Client: How can one small protein grip a surface that mixes acidic side chains, which prefer water or an opposite charge, with exposed nonpolar ones? My target is the bacterial transcription elongation factor GreA, and my binder has 80 residues and three helices.

Target: MAQAKPPAPEEQFEEEGILITEEGKRALEAELQRLLERERKEVLEHIRESRKVGEFMEDTDYDDAKKEQAFIQGRIEELQQVLKMVKVVPKSKIPTHKVGFGSVVELTNLATGKKVTYRIVGPFEANPLEGKVSYQSPIGEALMHKKVGDTVEVKAPAGIVRYRVEKISR

Starting binder: RRRRLRRLRRRVRFAARELFANQENPRLPDEQVDQILDEAETAEEVRDLIRLHYNIGEENEELLEAFLDAVEEVFEFLRQ

Computed backbone of the complex, before any changes:
Amino acid sequence: MAQAKPPAPEEQFEEEGILITEEGKRALEAELQRLLERERKEVLEHIRESRKVGEFMEDTDYDDAKKEQAFIQGRIEELQQVLKMVKVVPKSKIPTHKVGFGSVVELTNLATGKKVTYRIVGPFEANPLEGKVSYQSPIGEALMHKKVGDTVEVKAPAGIVRYRVEKISR
Amino acid sequence: RRRRLRRLRRRVRFAARELFANQENPRLPDEQVDQILDEAETAEEVRDLIRLHYNIGEENEELLEAFLDAVEEVFEFLRQ
């Protein structure tokens, strides 16, 4: 969902598409399938093993189970909508002369000297700990369109982080 | 001891769901919450990670702090 920046009011129906990798789309499809099967099992065994007559669950565990059920249903609906709006970018369209969607970017943190590698991906497949950064995130936005040798500043609430782009690949 | 850790980790997952419920950010999946808890060592590392990779608005600052408090409870438990 490319929010935030319609040049005009939010009523514009500009479908920019939310970009996703082939692998990311498959992962979302797998998650949806897993959640649908979990919901089906809950329906089949449902019927309130009620707290009110027969066996009792601990109140905290019962509340947690209700929250989980509601969350799973909401996530299913969200994934169904997300899968309709994502646009897969094939590997052949990934640029190598500048940072773009799908790029693998090697950076040096200029304050620490440490190197880090990120892949620019869509927001629905991002995973910071695996080095997958959304092109919509603060770090992803700062990296887009940069070239090898460029210095990148990311203005996070905790301070400014500075990187140098060392290598761009796919 | 294991039951308590699972409960504490579950509370972090619920707090993350509340923090990200406002739709401006993609949700943070439970699996990623678990991974963060497995790999980070301090709540401040988690705060930095979240702020670098997600846009947290001012209206969500209380929810962010609640999430980080739950994270700290996990880390305090693990230090025992």
């Amino acid at each position: 969902m490319a929010q935030a920046k319609p040049p005009a009011p939010e009523e514009q129906f500009e479908e920019e598409g939310i970009l996703i990798t082939e692998e990311g789309k498959r992962a979302l499809e797998a998650e949806l399938q897993r959640l649908l099967e979990r919901e089906r099992k809950e329906v089949l065994e449902h019927i309130r093993e009620s707290r009110k007559v027969g066996e009792f669950m601990e109140d905290t565990d019962y509340d947690d189970a209700k929250k989980e059920q509601a969350f799973i249903q909401g996530r299913i609906e969200e994934l169904q909508q997300v899968l309709k709006m994502v646009k897969v970018v094939p590997k052949s369209k990934i640029p190598t002369h500048k940072v773009g969607f799908g790029s693998v970017v090697e950076l040096t943190n200029l304050a620490t000297g440490k190197k880090v590698t990120y892949r620019i991906v869509g927001p629905f497949e991002a995973n910071p700990l695996e080095g997958k950064v959304s092109y919509q995130s603060p770090i992803g936005e700062a990296l887009m369109h940069k070239k090898v040798g460029d210095t990148v500043e990311v203005k996070a609430p905790a301070g400014i982080v500075r990187y140098r782009v060392e290598k761009i690949s796919r | 001891r294991r039951r308590r850790l699972r409960r504490l980790r579950r509370r972090v997952r619920f707090a993350a769901r509340e923090l990200f419920a406002n739709q401006e950010n993609p949700r943070l999946p439970d699996e990623q919450v678990d991974q963060i808890l497995d790999e980070a060592e301090t709540a401040e590392e988690v705060r930095d990670l979240i702020r670098l990779h997600y846009n947290i608005g001012e209206e969500n600052e209380e929810l962010l702090e609640a999430f980080l408090d739950a994270v700290e409870e996990v880390f305090e438990f693990l230090r025992q």

Consultant: That takes matching both charge and shape. All structures and binding effects here are computed rather than measured.

Client: The first round mutates the binder with p.Arg7Thr/p.Asn25Phe. Arg7 forms salt bridges with target Glu58 and Asp61; loop residue Asn25 has no steady partner. Is the variant tighter or looser?

Consultant: Neither; predicted affinity about matches the start, which remains the running best. Thr7 loses both bridges, while Phe25 lies against target Glu78, Val82 and Phe124. Loss and gain may cancel.

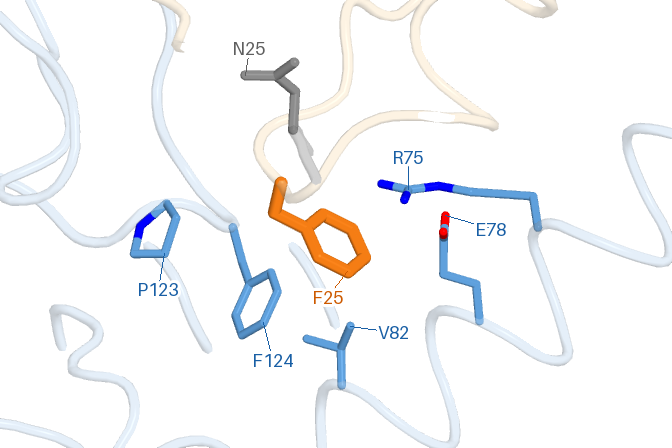
The p.Asn25Phe site near target Glu78, Val82 and Phe124, with the old side chain gray, the new orange and target residues blue. Dashes in these pictures mark polar contacts in a single prediction; a bond that most other predictions lack is treated as absent in the text.

Client: Should p.Arg7Asn/p.Asn55Ser be considered a gain-of-binding variant? It replaces that same bridging arginine and a loop asparagine resting on target Pro138.

Consultant: No, it is predicted to be neutral and is set aside. Asn7 has no lasting contact, and Ser55 only grazes target Gln136 and Pro138. The Arg7 bridges seem dispensable.

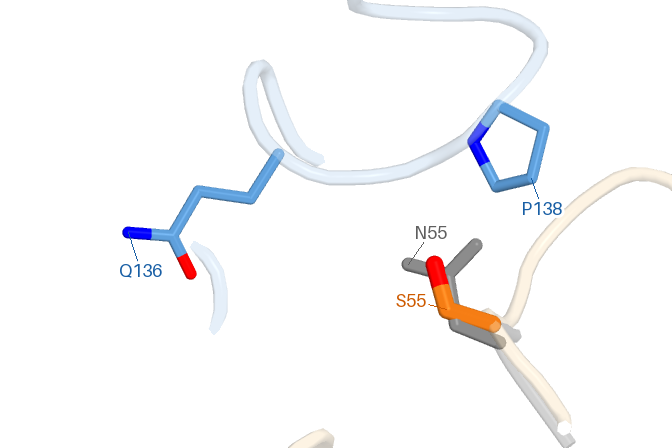
The p.Asn55Ser site beside target Gln136 and Pro138.

Client: Rate p.Arg17Val/p.Glu39Asp. Arg17, in helix 1, pairs with target Glu68 and leans on Phe71; Glu39, in helix 2, brushes target Leu129.

Consultant: Most likely harmful, by prediction, so it is dropped. Val17 still meets target Phe71 but cannot form the bridge. Asp39 contacts target Leu129, which binder Ile36 releases. Short, branched valine may suit this helical position poorly, though aspartate is also a weak helix former.

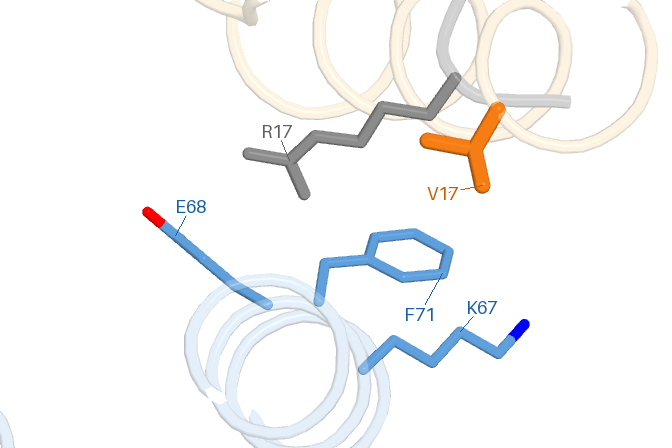
The p.Arg17Val site with target Lys67, Glu68 and Phe71.

Client: What would you expect p.Phe14Arg/p.Arg51Glu to do to binding strength? Phe14, in helix 1, lies against target Asp64 and Lys67; Arg51, in helix 3, against target Pro157.

Consultant: Probably nothing, the predictions say, so the start stands. Arg14 trades packing for a salt bridge to target Asp64, perhaps an even exchange. Glu51 still touches target Pro157, suggesting that charge matters little there.

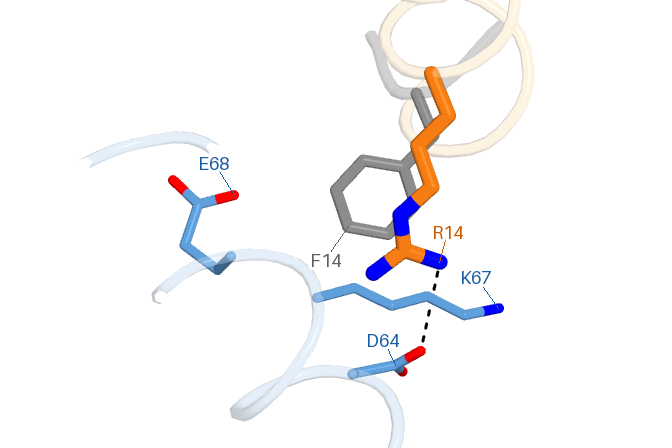
The p.Phe14Arg site facing target Asp64, Lys67 and Glu68.

Client: How does p.Arg51Tyr/p.His53Tyr affect recognition? In helix 3, Arg51 touches target Pro157, and His53 touches target Pro128 and Val133.

Consultant: Predicted recognition looks essentially the same, and neither is kept. Tyr51 retains its proline contact. Tyr53 adds target Tyr118 and Ile139 as neighbours, hydrogen bonding to the former. The cost of taking its hydroxyl out of water may offset the extra packing.

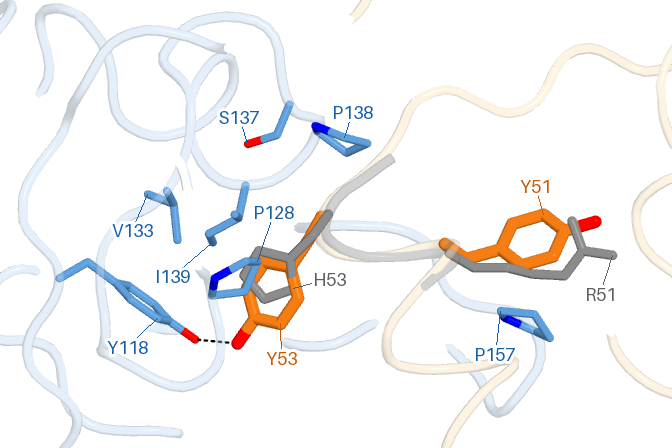
The p.Arg51Tyr/p.His53Tyr sites with target Tyr118, Pro128, Val133, Ile139 and Pro157.

Client: Is p.Arg27Tyr/p.Asp48Glu tighter or looser than the running best? Loop residue Arg27 rests on target Phe71 and pairs with Glu78; Asp48, in helix 3, scarcely reaches target Ala158.

Consultant: Tighter, as modelled, and it becomes the running best. Tyr27 lies against target Phe71 and Arg75. Glu48 contacts target Pro157 and Ala158 and hydrogen bonds to the latter's backbone. Its extra methylene plausibly supplies the reach, but either mutation could drive the gain.

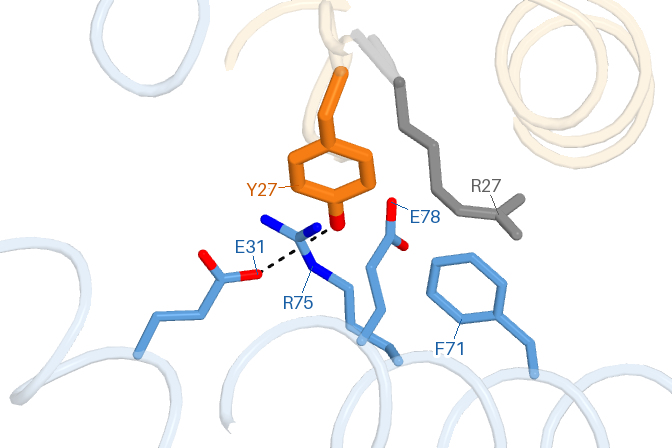
The p.Arg27Tyr site near target Phe71, Arg75 and Glu78.

Client: Does p.Glu39Phe/p.His53Phe count as a gain of binding? Glu39 now rests on target Leu129, and His53 on target Pro128.

Consultant: Yes, it gains predicted binding, and both carry forward. Phe39 meets target Leu129, while Phe53 nestles among target Tyr118, Pro128, Val133 and Ile139. Nonpolar rings probably suit these greasy surfaces better than polar groups do, although their contributions cannot be separated.

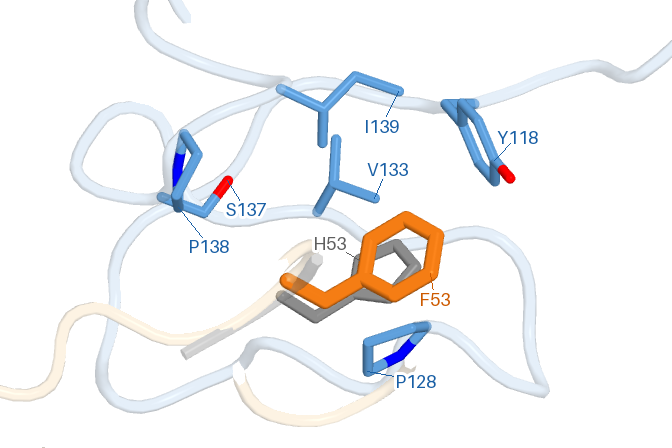
The p.His53Phe site among target Tyr118, Pro128, Val133 and Ile139.

Client: Rate p.Ile36Lys/p.Phe53Asn. Ile36, in helix 2, skims target Leu129, and Phe53 occupies that nonpolar pocket.

Consultant: Very harmful, according to the prediction, so it is discarded. The binder adopts a different pose, and neither new residue holds a contact. Small, polar asparagine probably cannot replace the ring, though the lysine may share the blame.

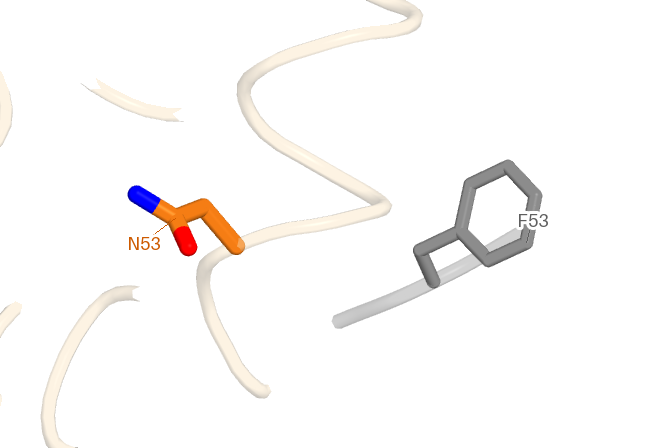
The p.Phe53Asn site, with the old binder laid onto the new pose.

Client: What should p.Arg17Val/p.Gln32Met do to binding? Arg17 currently leans on target Phe71. Gln32, in helix 2, touches target Asn127 and hydrogen bonds to the backbone of target Ala126.

Consultant: It is expected to weaken it greatly, and is not kept. Both packing contacts survive, but methionine cannot donate that hydrogen bond. This loss may compound a poor fit of valine at 17.

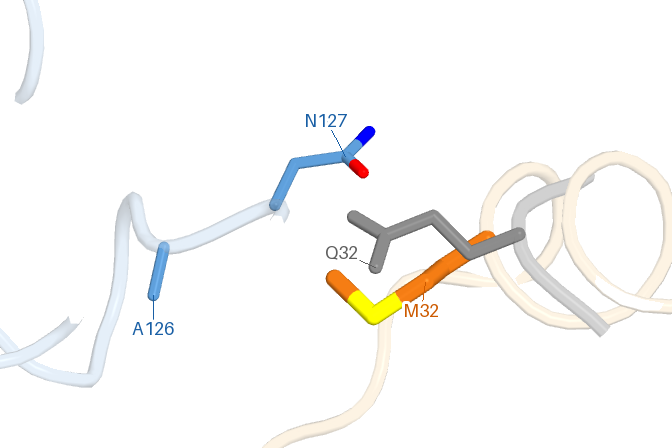
The p.Gln32Met site beside target Ala126 and Asn127.

Client: Help me understand recognition with p.Arg17Val/p.Glu48Ile. Arg17 touches target Phe71, while Glu48 holds target Pro157 and Ala158.

Consultant: Predicted recognition suffers badly, so the running best stays. No reliable binding arrangement emerges, leaving the new contacts unknown. Isoleucine cannot make glutamate's hydrogen bond to the target backbone, which may matter, but Val17 again confounds the comparison.

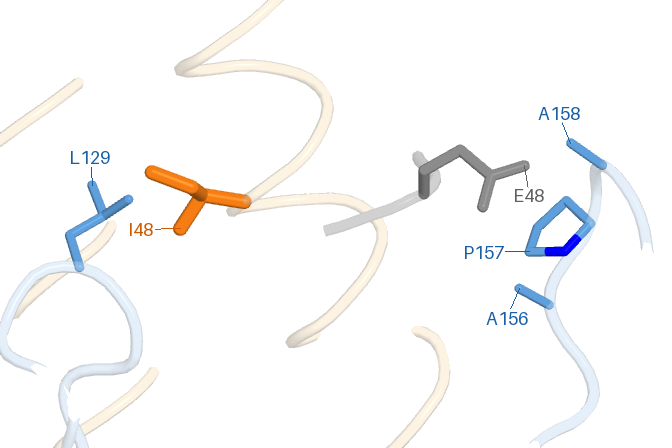
The p.Glu48Ile site near target Pro157 and Ala158, with the variant laid onto the earlier pose.

Client: Is p.Ala40Phe/p.Leu49Tyr a tighter or a looser binder? Loop residue Ala40 has no regular partner; Leu49, in helix 3, touches target Leu129.

Consultant: Tighter in the prediction, making it the running best. Phe40 reaches target Leu129, and Tyr49 spans target Pro128 and Leu129. Together with binder Phe39, they plausibly shield that leucine from water. Binder Arg10 also gains a bridge to target Asp61, so the benefit may be distributed.

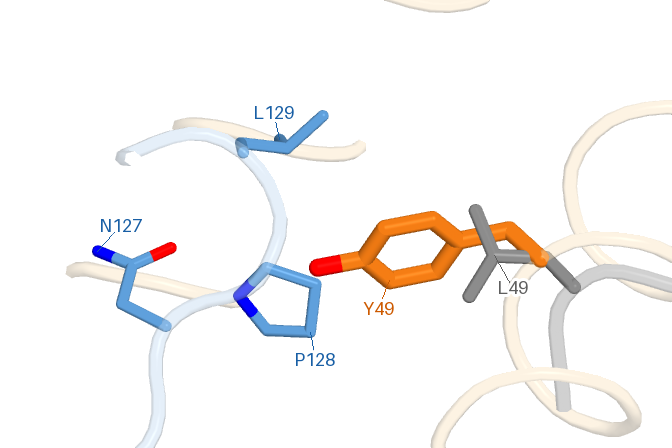
The p.Leu49Tyr site against target Asn127, Pro128 and Leu129.

Client: Is p.Asn25Glu/p.Arg51Tyr a gain-of-binding variant? Asn25 now contacts target Pro123 and Phe124 and hydrogen bonds to Gln136; Arg51 rests on target Pro157.

Consultant: No, computed binding is about level, and it is passed over. Glu25 loses the hydrogen bond and only brushes those neighbours, while Tyr51 keeps the proline contact. The Asn25 contacts appear to contribute little.

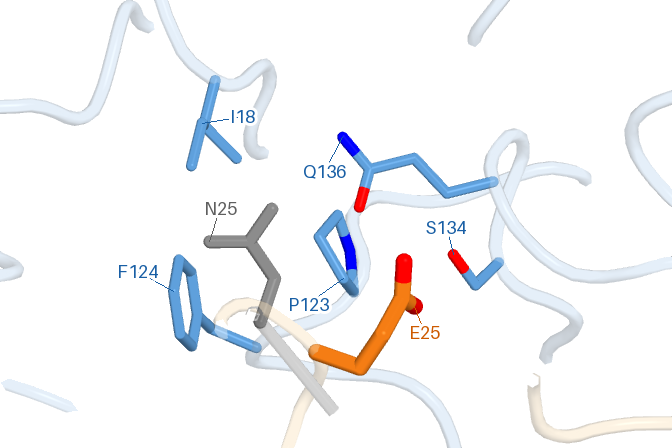
The p.Asn25Glu site near target Pro123, Phe124, Ser134 and Gln136.

Client: Rate p.Ile50Met/p.Arg51Tyr, both in helix 3. Ile50 makes no stable target contact, and Arg51 touches target Pro157.

Consultant: Most likely neutral, as modelled, so neither is adopted. Met50 stays uninvolved. Tyr51 adds target Pro138 and Ala156 and a hydrogen bond to the backbone of Lys155. However, binder Arg47 and Glu48 lose their packing against target Pro157, so contacts may simply be redistributed.

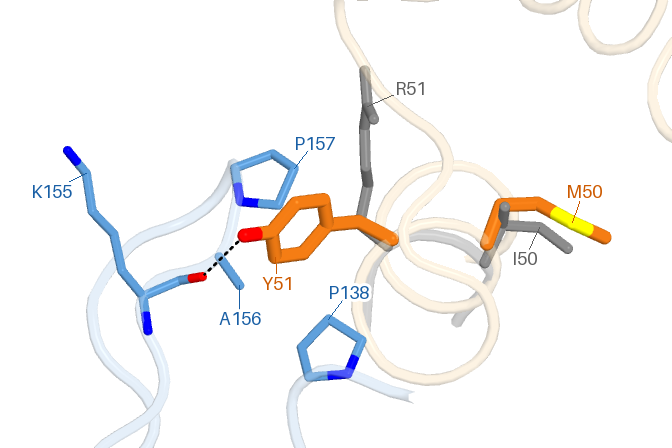
The p.Ile50Met/p.Arg51Tyr sites with target Pro138, Lys155, Ala156 and Pro157.

Client: What do you expect from p.Asp30Ser/p.Phe53Tyr? Asp30, in helix 2, sits near the like charge of target Glu68; Phe53 fills the pocket beside target Tyr118.

Consultant: Probably weaker binding, by prediction, so it is rejected. Ser30 touches target Phe71, and Tyr53 keeps the pocket contacts while hydrogen bonding to target Tyr118. Burying the hydroxyl may cost more than that bond repays. Helix 1 also rearranges its salt bridges, so the cause is uncertain.

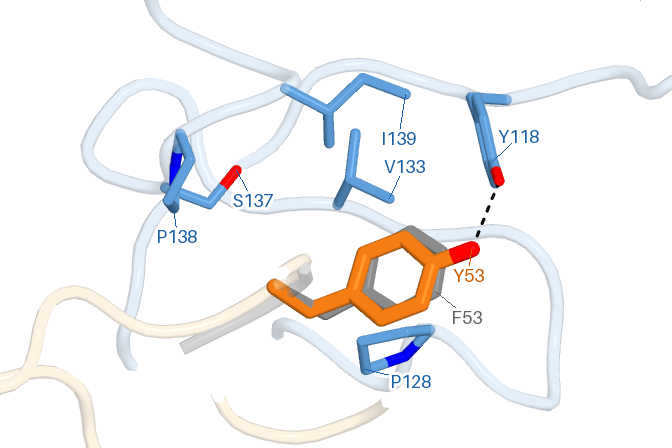
The p.Phe53Tyr site among target Tyr118, Pro128, Val133 and Ile139.

Client: How does recognition respond to p.Phe39Tyr/p.Tyr54Ala? Phe39 lies on target Leu129, and loop residue Tyr54 on target Pro128.

Consultant: It suffers in the prediction, and the running best stands. Tyr39 keeps the leucine contact, but Ala54 leaves target Pro128 and merely grazes Ser137 and Pro138. Uncovering Pro128 is a plausible cause, though the new hydroxyl or the contacts lost by binder Asn25 could contribute.

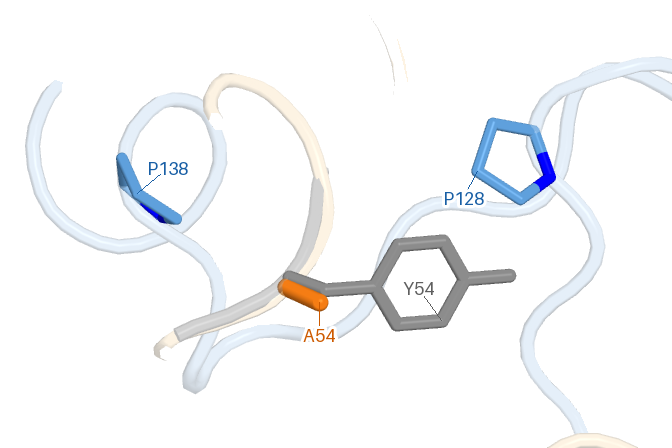
The p.Tyr54Ala site with target Pro128 and Pro138.

Client: Is p.Arg17His/p.Leu52Ile tighter or looser? Arg17 pairs with target Glu68 and touches Phe71. Leu52, in helix 3, contacts target Ile139 and Val154, sharing a backbone-to-backbone hydrogen bond with the former.

Consultant: Neither; predicted affinity roughly matches the running best, which stays. Ile52 preserves its hold on target Ile139 and swaps Val154 for Ala156. His17 loses the bridge yet still meets target Phe71. That suggests valine's trouble lies more in size or shape than in charge.

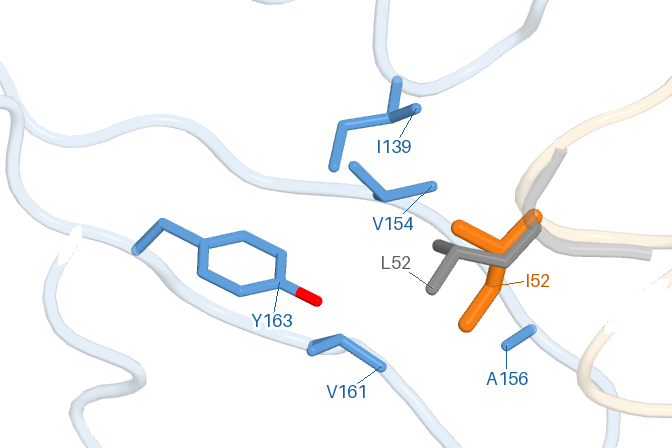
The p.Leu52Ile site near target Ile139, Val154 and Ala156.

Client: Should p.Arg17Ala/p.Phe53Arg be considered a gain? Arg17 engages target Glu68 and Phe71; Phe53 contacts target Tyr118, Pro128, Val133 and Ile139.

Consultant: No, it loses much of its predicted binding and is dropped. Arg53 hydrogen bonds to target Tyr118 and touches Pro128, but abandons Val133 and Ile139. A charge probably suits this pocket poorly, and Ala17, though still touching target Phe71, offers little surface.

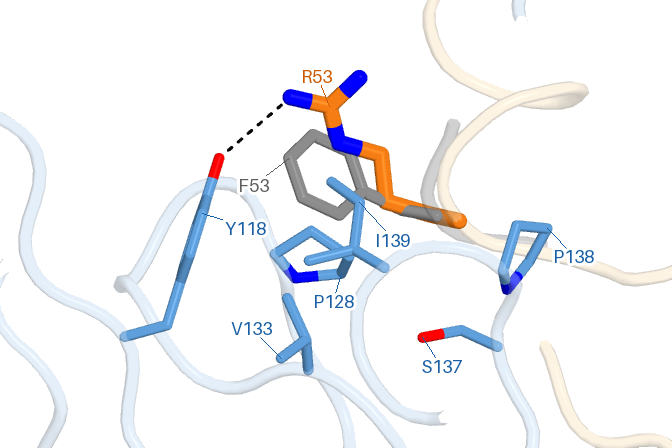
The p.Phe53Arg site with target Tyr118, Pro128, Val133 and Ile139.

Client: Which design is best overall?

Consultant: The one carrying p.Arg27Tyr/p.Glu39Phe/p.Ala40Phe/p.Asp48Glu/p.Leu49Tyr/p.His53Phe. Its predicted binding is far better than the start's, and its interface is modelled with confidence.

Final binder: RRRRLRRLRRRVRFAARELFANQENPYLPDEQVDQILDFFETAEEVREYIRLFYNIGEENEELLEAFLDAVEEVFEFLRQ

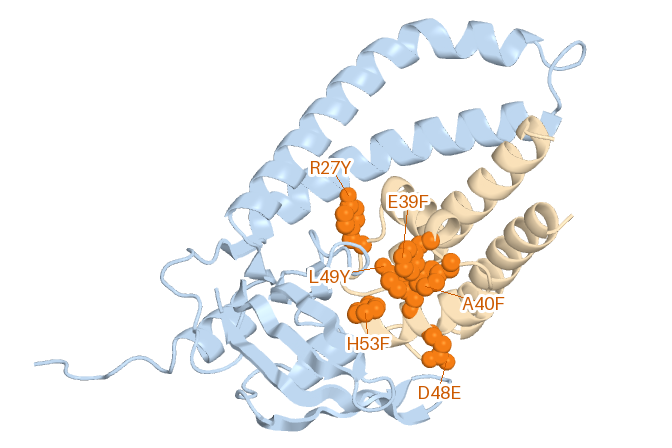
The final complex, with GreA pale blue, the binder pale orange and side chains that differ from the start as orange spheres.

Client: What does this target want from a binder?

Consultant: The predictions favor aromatic cover for its nonpolar surfaces, though paired mutations make individual credit an inference. They favor binder Phe53 in the pocket formed by target Tyr118, Pro128, Val133 and Ile139, and rings at binder positions 39, 40, 49 and 54 around target Pro128 and Leu129. Leucine or isoleucine serves at binder position 52.

Around that core, they favor binder Tyr27 against target Arg75, and binder Gln32 and Glu48 for hydrogen bonds to the target backbone. Helix 1 faces the acidic patch with arginines, but individual salt bridges appear expendable, and binder positions 7, 25 and 51 tolerate varied chemistry.

They disfavor variants with asparagine or arginine at binder position 53, and even tyrosine there shows no advantage. They also argue against valine or alanine at 17, where arginine or histidine fits, against removing the ring at 54, and against nonpolar replacements at 32 or 48.